Notes on a nanobody against an alpha/beta hydrolase from Actinomycetes

The most distinctive residue of this site is a tyrosine on one of the target's strands: a broad aromatic ring with a polar hydroxyl, so it can take both greasy and hydrogen-bonding neighbours. The target is an alpha/beta hydrolase from Actinomycetes, possibly one domain of the full protein, and the binder is a nanobody. Every structure and every binding effect described here was computed; nothing was measured. Numbering runs sequentially along each chain as shown, so it does not follow the usual antibody schemes.

Target sequence: MSWDVYIMRVPQDVEEVEDIPGGWEPPSLGMVGEVREVLVEQLPGIVFDNDGRGEYDGPGFRIGIPLPGNDSEEVEMVALFVHGGGDAAGAALAVTEALGARAIETGNGGWLTAETAAEAFNAWQTYRDRVVRGDEVTDTTEST

Starting nanobody: EVQLVESGGGLVQAGGSLRLSCVASGITKRGILMAWYRQPPGNERDWVATIVGTVTLYADSVKGRFTVSRDNAKNTLYLQMNSLEPEDTATYYCWDFTNRIWGQGTLVTVSS

Modelled complex:
């Protein structure tokens, strides 16, 4: 189960995610090669496979990043599939800011901002841990 | 109370096509971020496609064969599945990230 972060150039004057107009089209974030350079700078030690997918191992977390393999393709949206804990929210925010963009995070369904990122990720971690802990407690304790 | 209901699943021969629908009911804010997932028999639920506005992102296994779209007037999310393969056999679920709800799923069986 991952915490997903969707990065796009949404105008700053859009206050709520729900206020994005129904016909809105995100502008390009740049070519794949340019996006990859940002990822390398922000996530030191990231590796890319032959299909262009990025994998980053951070302190206590992992991020999967699907990207096309062709450096000349345009990219309108970058998705981060985050697993684990640690300061994953800080890493996601750094990538978002370096791309000159905004992000929607799937924990609360809202904007990923410097003010909210840690709380949004903590809320997602708490939900994940409650599900795992409840399953472990119920199955292990009661069956014996 | 918001509900998502998937439909359009069934038995189809390899190479065939199906169109899945996911209808939102109970009057909601328009879900700007929605996705399709699938659960093959005996396996975990896997991501298939995401749509934000009109921008789409696809899992590598379905690129070029599947198209996600939506009709905002009908509060309906679609998944057009072409060139179906037996590996596409799964229960397909829609997910609304804004309202944090899953549908009940619709079974797709692709026969050889």
């Amino acid at each position: 189960m991952s915490w997903d972060v969707y990065i796009m150039r949404v105008p700053q004057d859009v206050e709520e995610v729900e206020d994005i107009p129904g016909g809105w089209e995100p502008p390009s974030l740049g070519m794949v090669g340019e996006v990859r350079e940002v990822l390398v700078e922000q996530l030191p030690g990231i590796v890319f496979d032959n299909d262009g997918r990025g994998e980053y191992d951070g302190p206590g977390f992992r991020i999967g990043i699907p990207l096309p393999g062709n450096d000349s393709e345009e990219v309108e949206m970058v998705a981060l599939f985050v697993h684990g804990g640690g300061d994953a929210a800080g890493a996601a925010l750094a990538v978002t800011e370096a791309l000159g963009a905004r992000a929607i995070e799937t924990g609360n369904g809202g904007w990923l901002t410097a003010e909210t990122a840690a709380e949004a990720f903590n809320a997602w971690q708490t939900y994940r841990d409650r599900v795992v802990r409840g399953d472990e407690v119920t199955d292990t304790t009661e069956s014996t | 109370e918001v509900q998502l209901v998937e439909s359009g699943g069934g038995l189809v021969q390899a190479g065939g096509s199906l169109r899945l629908s996911c209808v939102a009911s109970g009057i909601t804010k328009r879900g700007i971020l929605m996705a399709w997932y699938r659960q093959p028999p005996g396996n975990e639920r896997d991501w298939v496609a995401t749509i934000v506005g009109t921008v789409t992102l696809y899992a590598d296994s379905v690129k070029g064969r599947f198209t996600v779209s939506r009709d905002n007037a009908k509060n309906t999310l679609y998944l057009q599945m072409n060139s179906l393969e037996p590996e596409d056999t799964a229960t397909y679920y829609c997910w609304d990230f804004t309202n944090r709800i899953w549908g009940q799923g619709t079974l797709v069986t692709v026969s050889s």

The tyrosine is the target's Y6, with D4 and M8 on the same stretch of strand. On one side of the site lie E18 and a loop running from I20 to P26, which includes W24. On another lie I104, E105 and a loop from T106 to G109. In the starting model, the nanobody's L33 (CDR1) and T50 (CDR2) met Y6, and T50 also hydrogen-bonded to it. K29 and I32 in CDR1 covered E18 and I20, V52 and V55 in CDR2 lay against M77 and its neighbours, and F97, T98 and R100 in CDR3 reached T106, E18 and the backbone of G107 and N108. Each variant below was made from the template, meaning the best design up to that point, and was compared with it.

Variant 1. The change was F97Y, in CDR3, and predicted binding was essentially unchanged, so the template stayed as it was. F97 had packed against the target's T106. Y97 kept that contact and added a hydrogen bond to D4. The modelled pose also shifted: the binder's R30 picked up hydrogen bonds to the backbone of E18 and I20, I32 reached V17, and T54 lost its packing on E25. The new polar contact may have been offset by the rearrangement, but the contacts do not settle it.

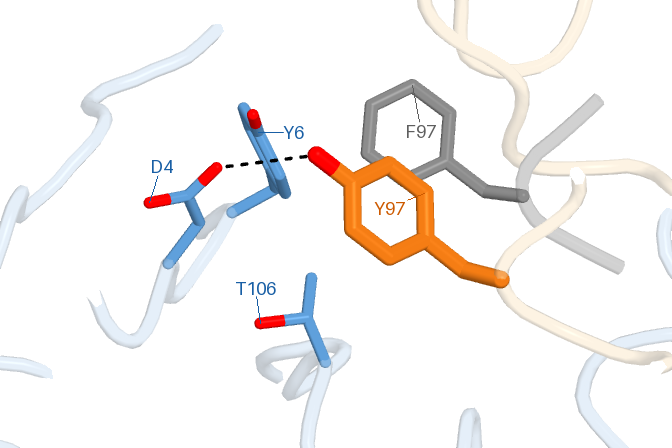
F97Y, with the old side chain in gray, the new one in orange and the target's D4, Y6 and T106 in blue. Dashes in these pictures mark polar contacts in a single prediction; only those that persist from model to model count as bonds in the text.

Variant 2. The change I32V, in CDR1, was predicted to bind more tightly, and the variant became the template. I32 had packed on the target's I20; V32 kept that contact and also met W24. Both side chains are greasy, which suits these neighbours, and the likely advantage of valine is its smaller size, which may have let it settle better between the two.

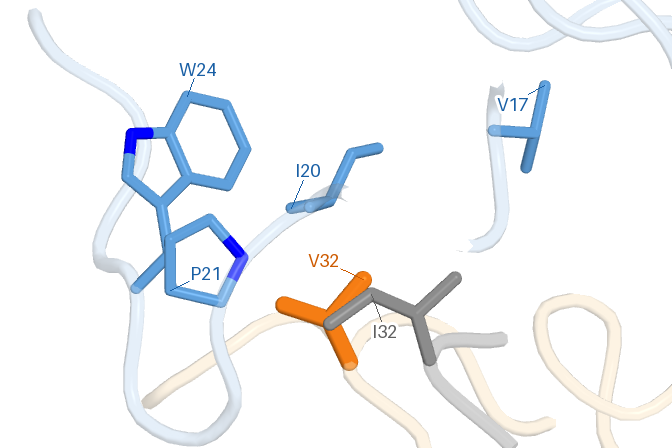
I32V beside the target's V17, I20, P21 and W24.

Variant 3. With T98D, in CDR3, predicted binding was reduced, and the template was kept. T98 had packed on the target's E18, whereas D98 only grazed V17, E18 and I20. A probable reason is charge: aspartate placed a second negative group near the acidic E18, where threonine had been neutral.

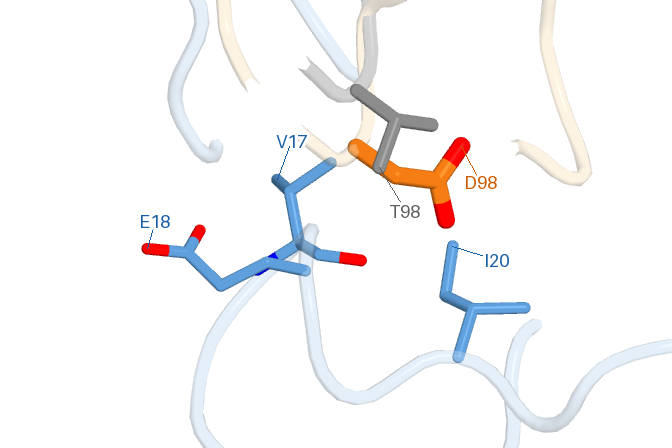
T98D beside the target's V17, E18 and I20.

Variant 4. The change F97N, again at the CDR3 position of variant 1, was predicted to stabilize the complex, and N97 went into the template. F97 had by then been packing on the target's Y6 and T106. N97 gave up the contact with Y6, stayed against T106, and hydrogen-bonded through its side chain to the backbone of E105. Elsewhere, K29 formed a salt bridge with E18, R30 hydrogen-bonded to the backbone of I20 and V32 reached V17, while T54 lost a hydrogen bond to E25. A small polar side chain probably suited the exposed backbone here better than a large greasy ring, although the gains elsewhere may have contributed.

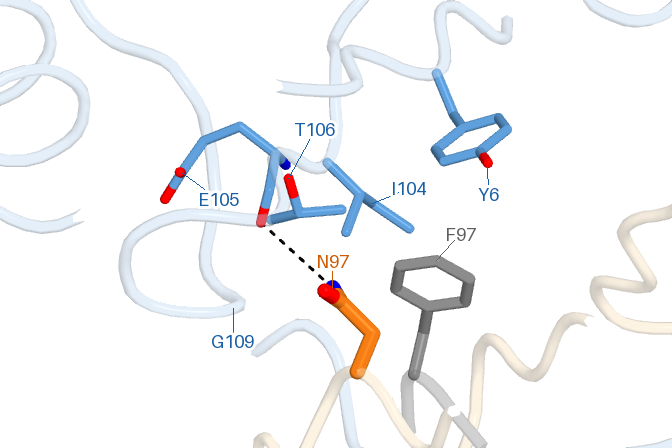
F97N beside the target's Y6, I104, E105, T106 and G109.

Variant 5. T54N, in CDR2, left predicted binding about where it was, and T54 was retained. T54 had packed on the target's G23 and E25, and its side chain had hydrogen-bonded to the backbone of W24. N54 hydrogen-bonded instead to the backbone of G23 and to E25, and still packed on G23. The hydrogen bond between the two backbones at W24 survived, while T98 lost its contact with E18. One set of polar contacts seems to have been traded for another of similar worth.

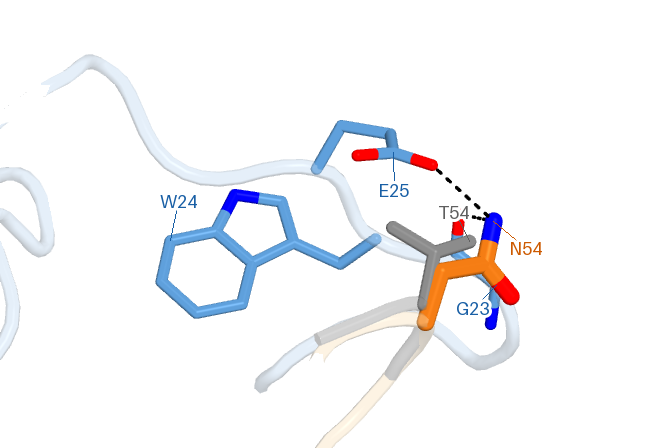
T54N beside the target's G23, W24 and E25.

Variant 6. The change was L33Y, in CDR1, and it was predicted to destabilize the complex by a large margin; the template did not change. L33 had packed on the target's Y6 and I104. Y33 hydrogen-bonded to Y6 and packed on Y6 and T106, but no longer covered I104. The pose shifted, and CDR2 suffered: T54 lost its backbone hydrogen bond with W24 and its packing on E25, and V55 came away from E76. Tyrosine is much bulkier than leucine, so it probably pushed the neighbouring loops out of place.

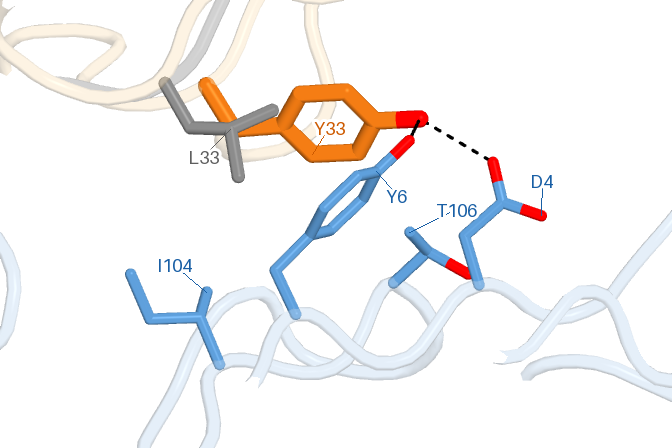
L33Y beside the target's D4, Y6, I104 and T106.

Variant 7. R100Q, in CDR3, was predicted to bind more tightly and was carried forward. The side chain of R100 had hydrogen-bonded to the backbone of the target's G107 and packed on N108. Q100 kept the packing and hydrogen-bonded to the backbone of T106 instead. The arginine had no acidic partner among its contacts, so a neutral polar side chain could do the same job, perhaps without the cost of burying a charge.

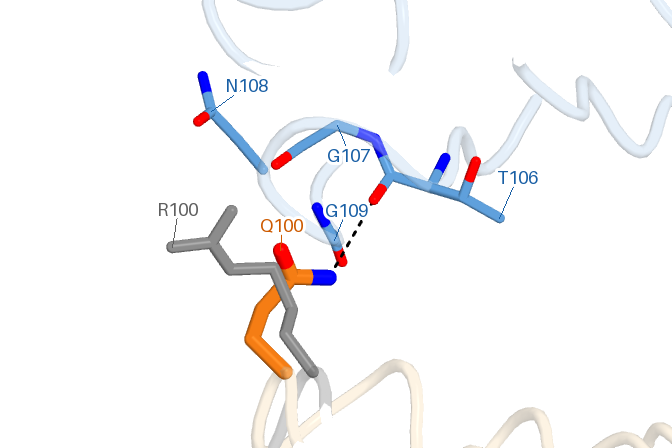
R100Q beside the target's T106, G107, N108 and G109.

Variant 8. Predicted binding was greatly reduced by L33W, at the CDR1 position of variant 6, and leucine stayed. W33 touched more of the target than L33 had, packing on Y6, I104, E105, T106 and G109. Yet N97 lost its hydrogen bond to the backbone of E105 and its packing on T106, moving to G109 instead, and V32 came off E18. V52 gained a contact with I104. The large ring system probably displaced N97, and its own added contacts did not make up for that.

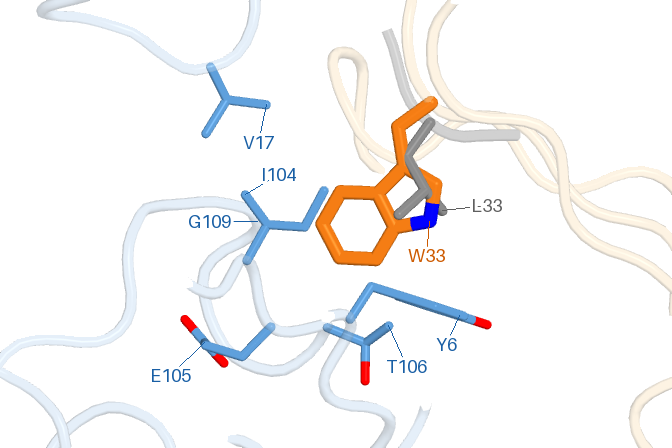
L33W beside the target's Y6, V17, I104, E105, T106 and G109.

Variant 9. L33R, once more at position 33, was also predicted to bind far more weakly, and the template was unchanged. R33 formed a salt bridge with the target's D4 and a hydrogen bond to Y6, and still packed on Y6, but the contact with I104 was gone. The pose shifted; E44 lost a hydrogen bond to the backbone of M1, and T54 lost its backbone hydrogen bond with W24. V52 did gain packing on Y6 and M77, and D60 was no longer close to the like-charged D49. A long charged side chain probably fits poorly where a greasy one had been, even with an acid in reach.

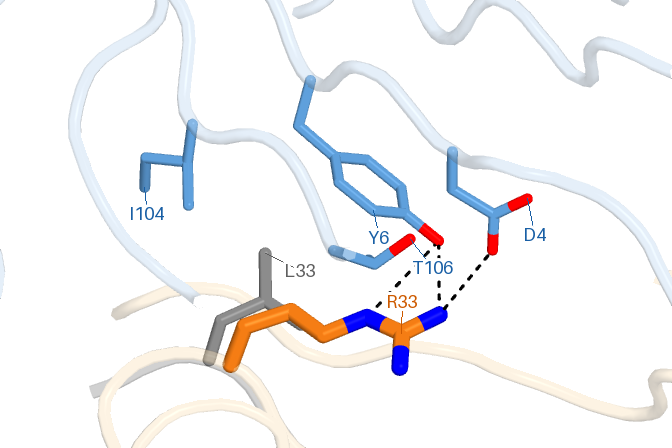
L33R beside the target's D4, Y6, I104 and T106.

Variant 10. The change K29T, in CDR1, was predicted to destabilize the complex, so K29 remained. The lysine had both packed on the target's E18 and formed a salt bridge with it. T29 still packed there, but without a positive charge it could not make the salt bridge. No other contact changed, so the lost charge pairing is the likeliest reason.

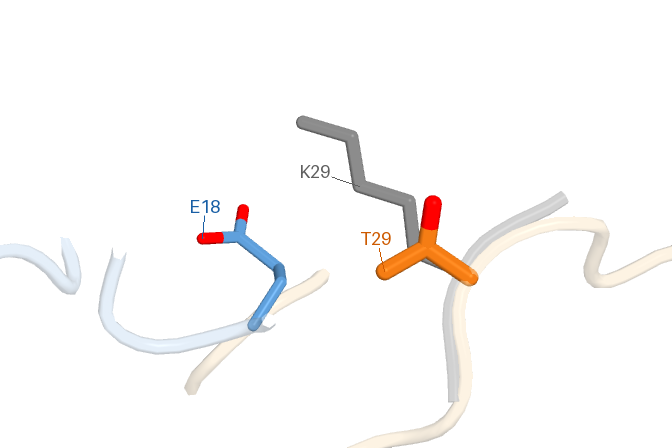
K29T beside the target's E18.

Variant 11. With G53N, in CDR2, predicted binding was improved, and N53 joined the template. G53 has no side chain and had come only marginally near the target's G23 and W24. N53 packed on I20 and hydrogen-bonded to the backbone of P21 and W24. Around it, V52 gained Y6 and M77, L57 gained F81, and D60 moved clear of the like-charged D49; V32 lost I20, and T54 lost its backbone hydrogen bond with W24. A compact polar side chain was probably able to use loop backbone that glycine left unpaired.

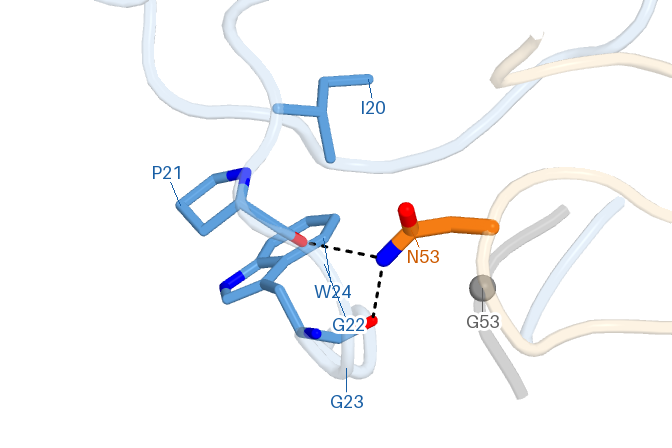
G53N beside the target's I20, P21, G22, G23 and W24.

Variant 12. T98R, at the CDR3 position of variant 3, gave no real change in predicted binding, and T98 was kept. T98 had packed on the target's E18; R98 did the same and added a salt bridge. On contacts alone an improvement might have been expected, and nothing in them explains its absence. One possibility is that holding a long, flexible side chain in place cost as much as the salt bridge returned.

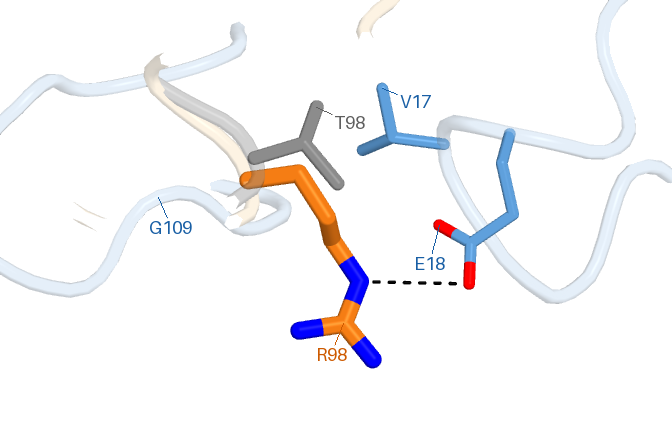
T98R beside the target's V17, E18 and G109.

Variant 13. The change N97H, in CDR3, was predicted to bind more weakly, and N97 stayed in the template. H97 kept the packing on the target's T106 but lost the hydrogen bond to the backbone of E105. The framework residue Y37 also lost its hydrogen bond to D4. Histidine is polar too, so its larger ring, rather than a lack of polarity, may have been the problem.

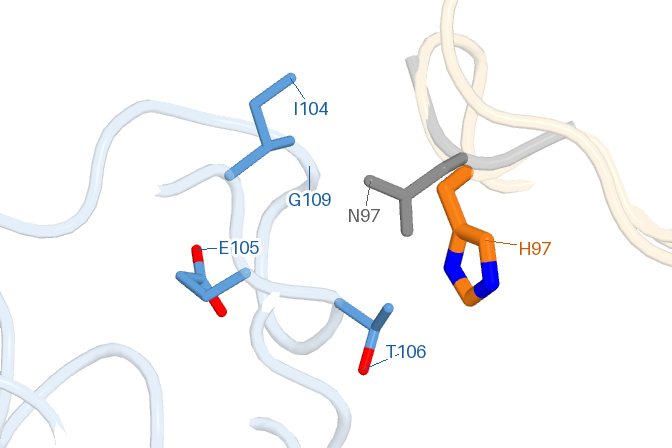
N97H beside the target's I104, E105, T106 and G109.

Variant 14. N97Y was likewise predicted to destabilize the complex, and the template stood. As with histidine, the packing on the target's T106 remained while the hydrogen bond to the backbone of E105 disappeared. L33 lost I104, Y37 lost its hydrogen bond to D4, and V55 lost E76. The size of the aromatic ring is again the likely cause, since contacts on several sides loosened.

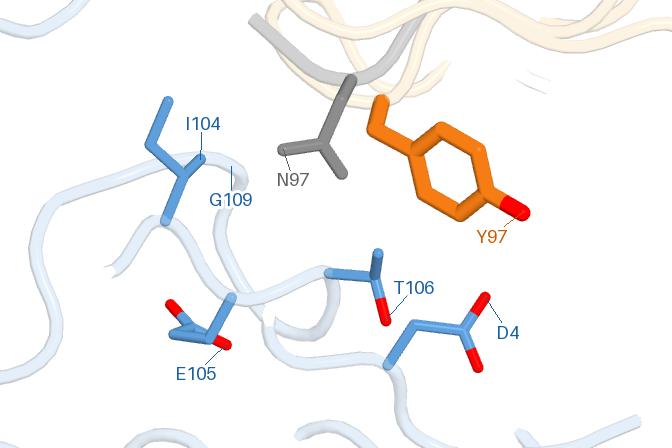
N97Y beside the target's D4, I104, E105, T106 and G109.

Variant 15. Predicted binding was reduced by R30E, in CDR1, and the arginine was retained. R30 had hydrogen-bonded to the backbone of the target's I20, but E30 held no lasting contact. The pose shifted: V52 lost Y6, N53 lost I20 and T54 lost G23, against new packing of V32 on I20 and L57 on A79. Reversing the charge close to the acidic E18 was probably unfavourable.

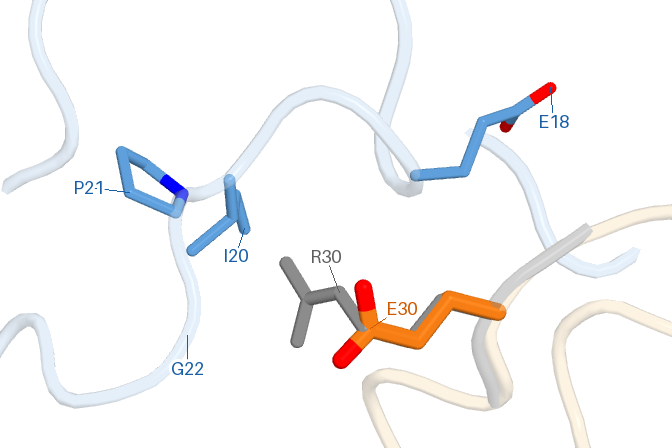
R30E beside the target's E18, I20, P21 and G22.

Variant 16. T50M, in CDR2, was predicted to bind more weakly, and T50 was kept. The threonine had packed on the target's Y6 and hydrogen-bonded to it. M50 packed on Y6 and M77 but could not make that hydrogen bond. W47 made one to Y6 instead, V32 gained I20 and N53 gained G22, while V52 lost both Y6 and M77 and N53 lost I20. The longer, purely greasy side chain probably crowded V52 out of its place.

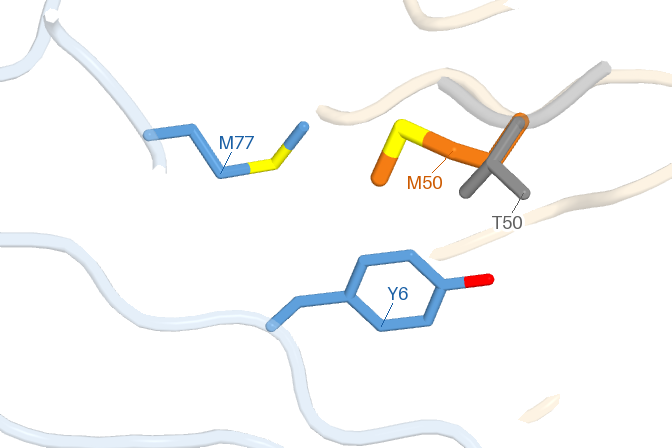
T50M beside the target's Y6 and M77.

Variant 17. The change Q100T, in CDR3, was predicted to destabilize the complex, and Q100 remained. T100 still packed on the target's N108 but lost the hydrogen bond to the backbone of T106. V32 gained I20, while V52 lost Y6, N53 lost I20 and T54 lost G23. Threonine is polar but shorter than glutamine, and probably could not reach the same backbone.

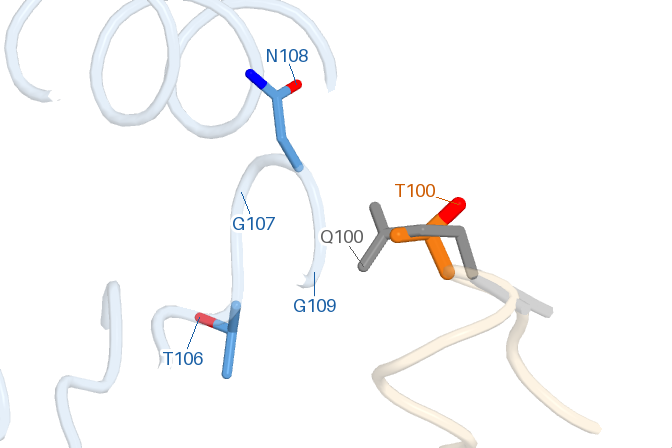
Q100T beside the target's T106, G107, N108 and G109.

Variant 18. T50R, at the CDR2 position of variant 16, was predicted to bind more weakly, leaving the template as it was. R50 kept the packing on and hydrogen bond to the target's Y6, and added a salt bridge with D4 and packing on F81. N97 gained a hydrogen bond to the backbone of T106. Against this, L33 lost I104, Y37 lost its hydrogen bond to D4 and V55 lost E76. The arginine's bulk probably disturbed its neighbours by more than its new contacts were worth.

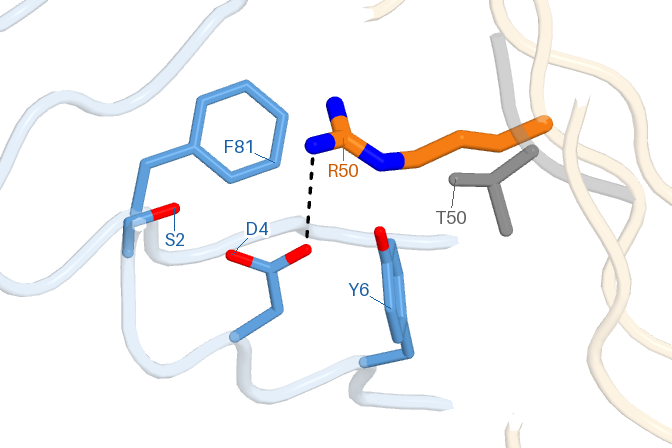
T50R beside the target's S2, D4, Y6 and F81.

The best design overall was therefore the template left by variant 11, which carried I32V, F97N, R100Q and G53N. It was predicted to bind far more tightly than the starting nanobody, and its modelled interface was a confident one.

Final nanobody: EVQLVESGGGLVQAGGSLRLSCVASGITKRGVLMAWYRQPPGNERDWVATIVNTVTLYADSVKGRFTVSRDNAKNTLYLQMNSLEPEDTATYYCWDNTNQIWGQGTLVTVSS

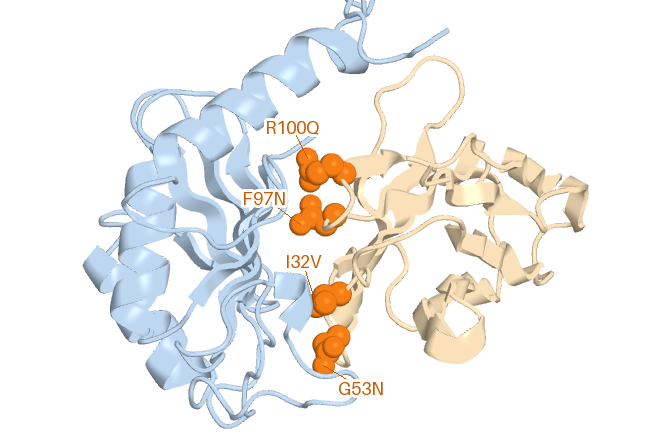
The whole final complex, with the target in pale blue, the binder in pale orange and the changed side chains I32V, G53N, F97N and R100Q as orange spheres.

What this target wants from a binder

At the centre, around the target's Y6 and I104, the predictions favor a mid-sized greasy side chain at position 33. Leucine was preferred by a wide margin over tyrosine, tryptophan and arginine, even though each of those made new contacts. Beside it, position 50 favors a small side chain that can both pack on Y6 and hydrogen-bond to it. Threonine did so, while methionine lost the hydrogen bond and arginine unsettled the surroundings.

Along the loop from I20 to W24, valine was favored over isoleucine at position 32, and asparagine over glycine at position 53, where it can pair with exposed backbone. Position 54 accepted threonine or asparagine equally.

Near the acidic E18, the predictions favor positive charge at positions 29 and 30 and disfavor negative charge at 30 and 98. More positive charge is not automatically better, since arginine at 98 brought no gain.

Across from T106 and N108, position 97 favors a compact polar side chain: asparagine was preferred to phenylalanine, histidine and tyrosine. Position 100 favors a neutral one long enough to reach backbone, with glutamine ahead of both arginine and threonine.

The main things to avoid are bulk at the centre and acids near E18. A salt bridge is also no sufficient reason for a change: arginine at 33 and at 50 each paired with D4, and both were predicted to weaken binding. Several changes moved contacts elsewhere in the interface, so the reasons given for single positions remain inferences.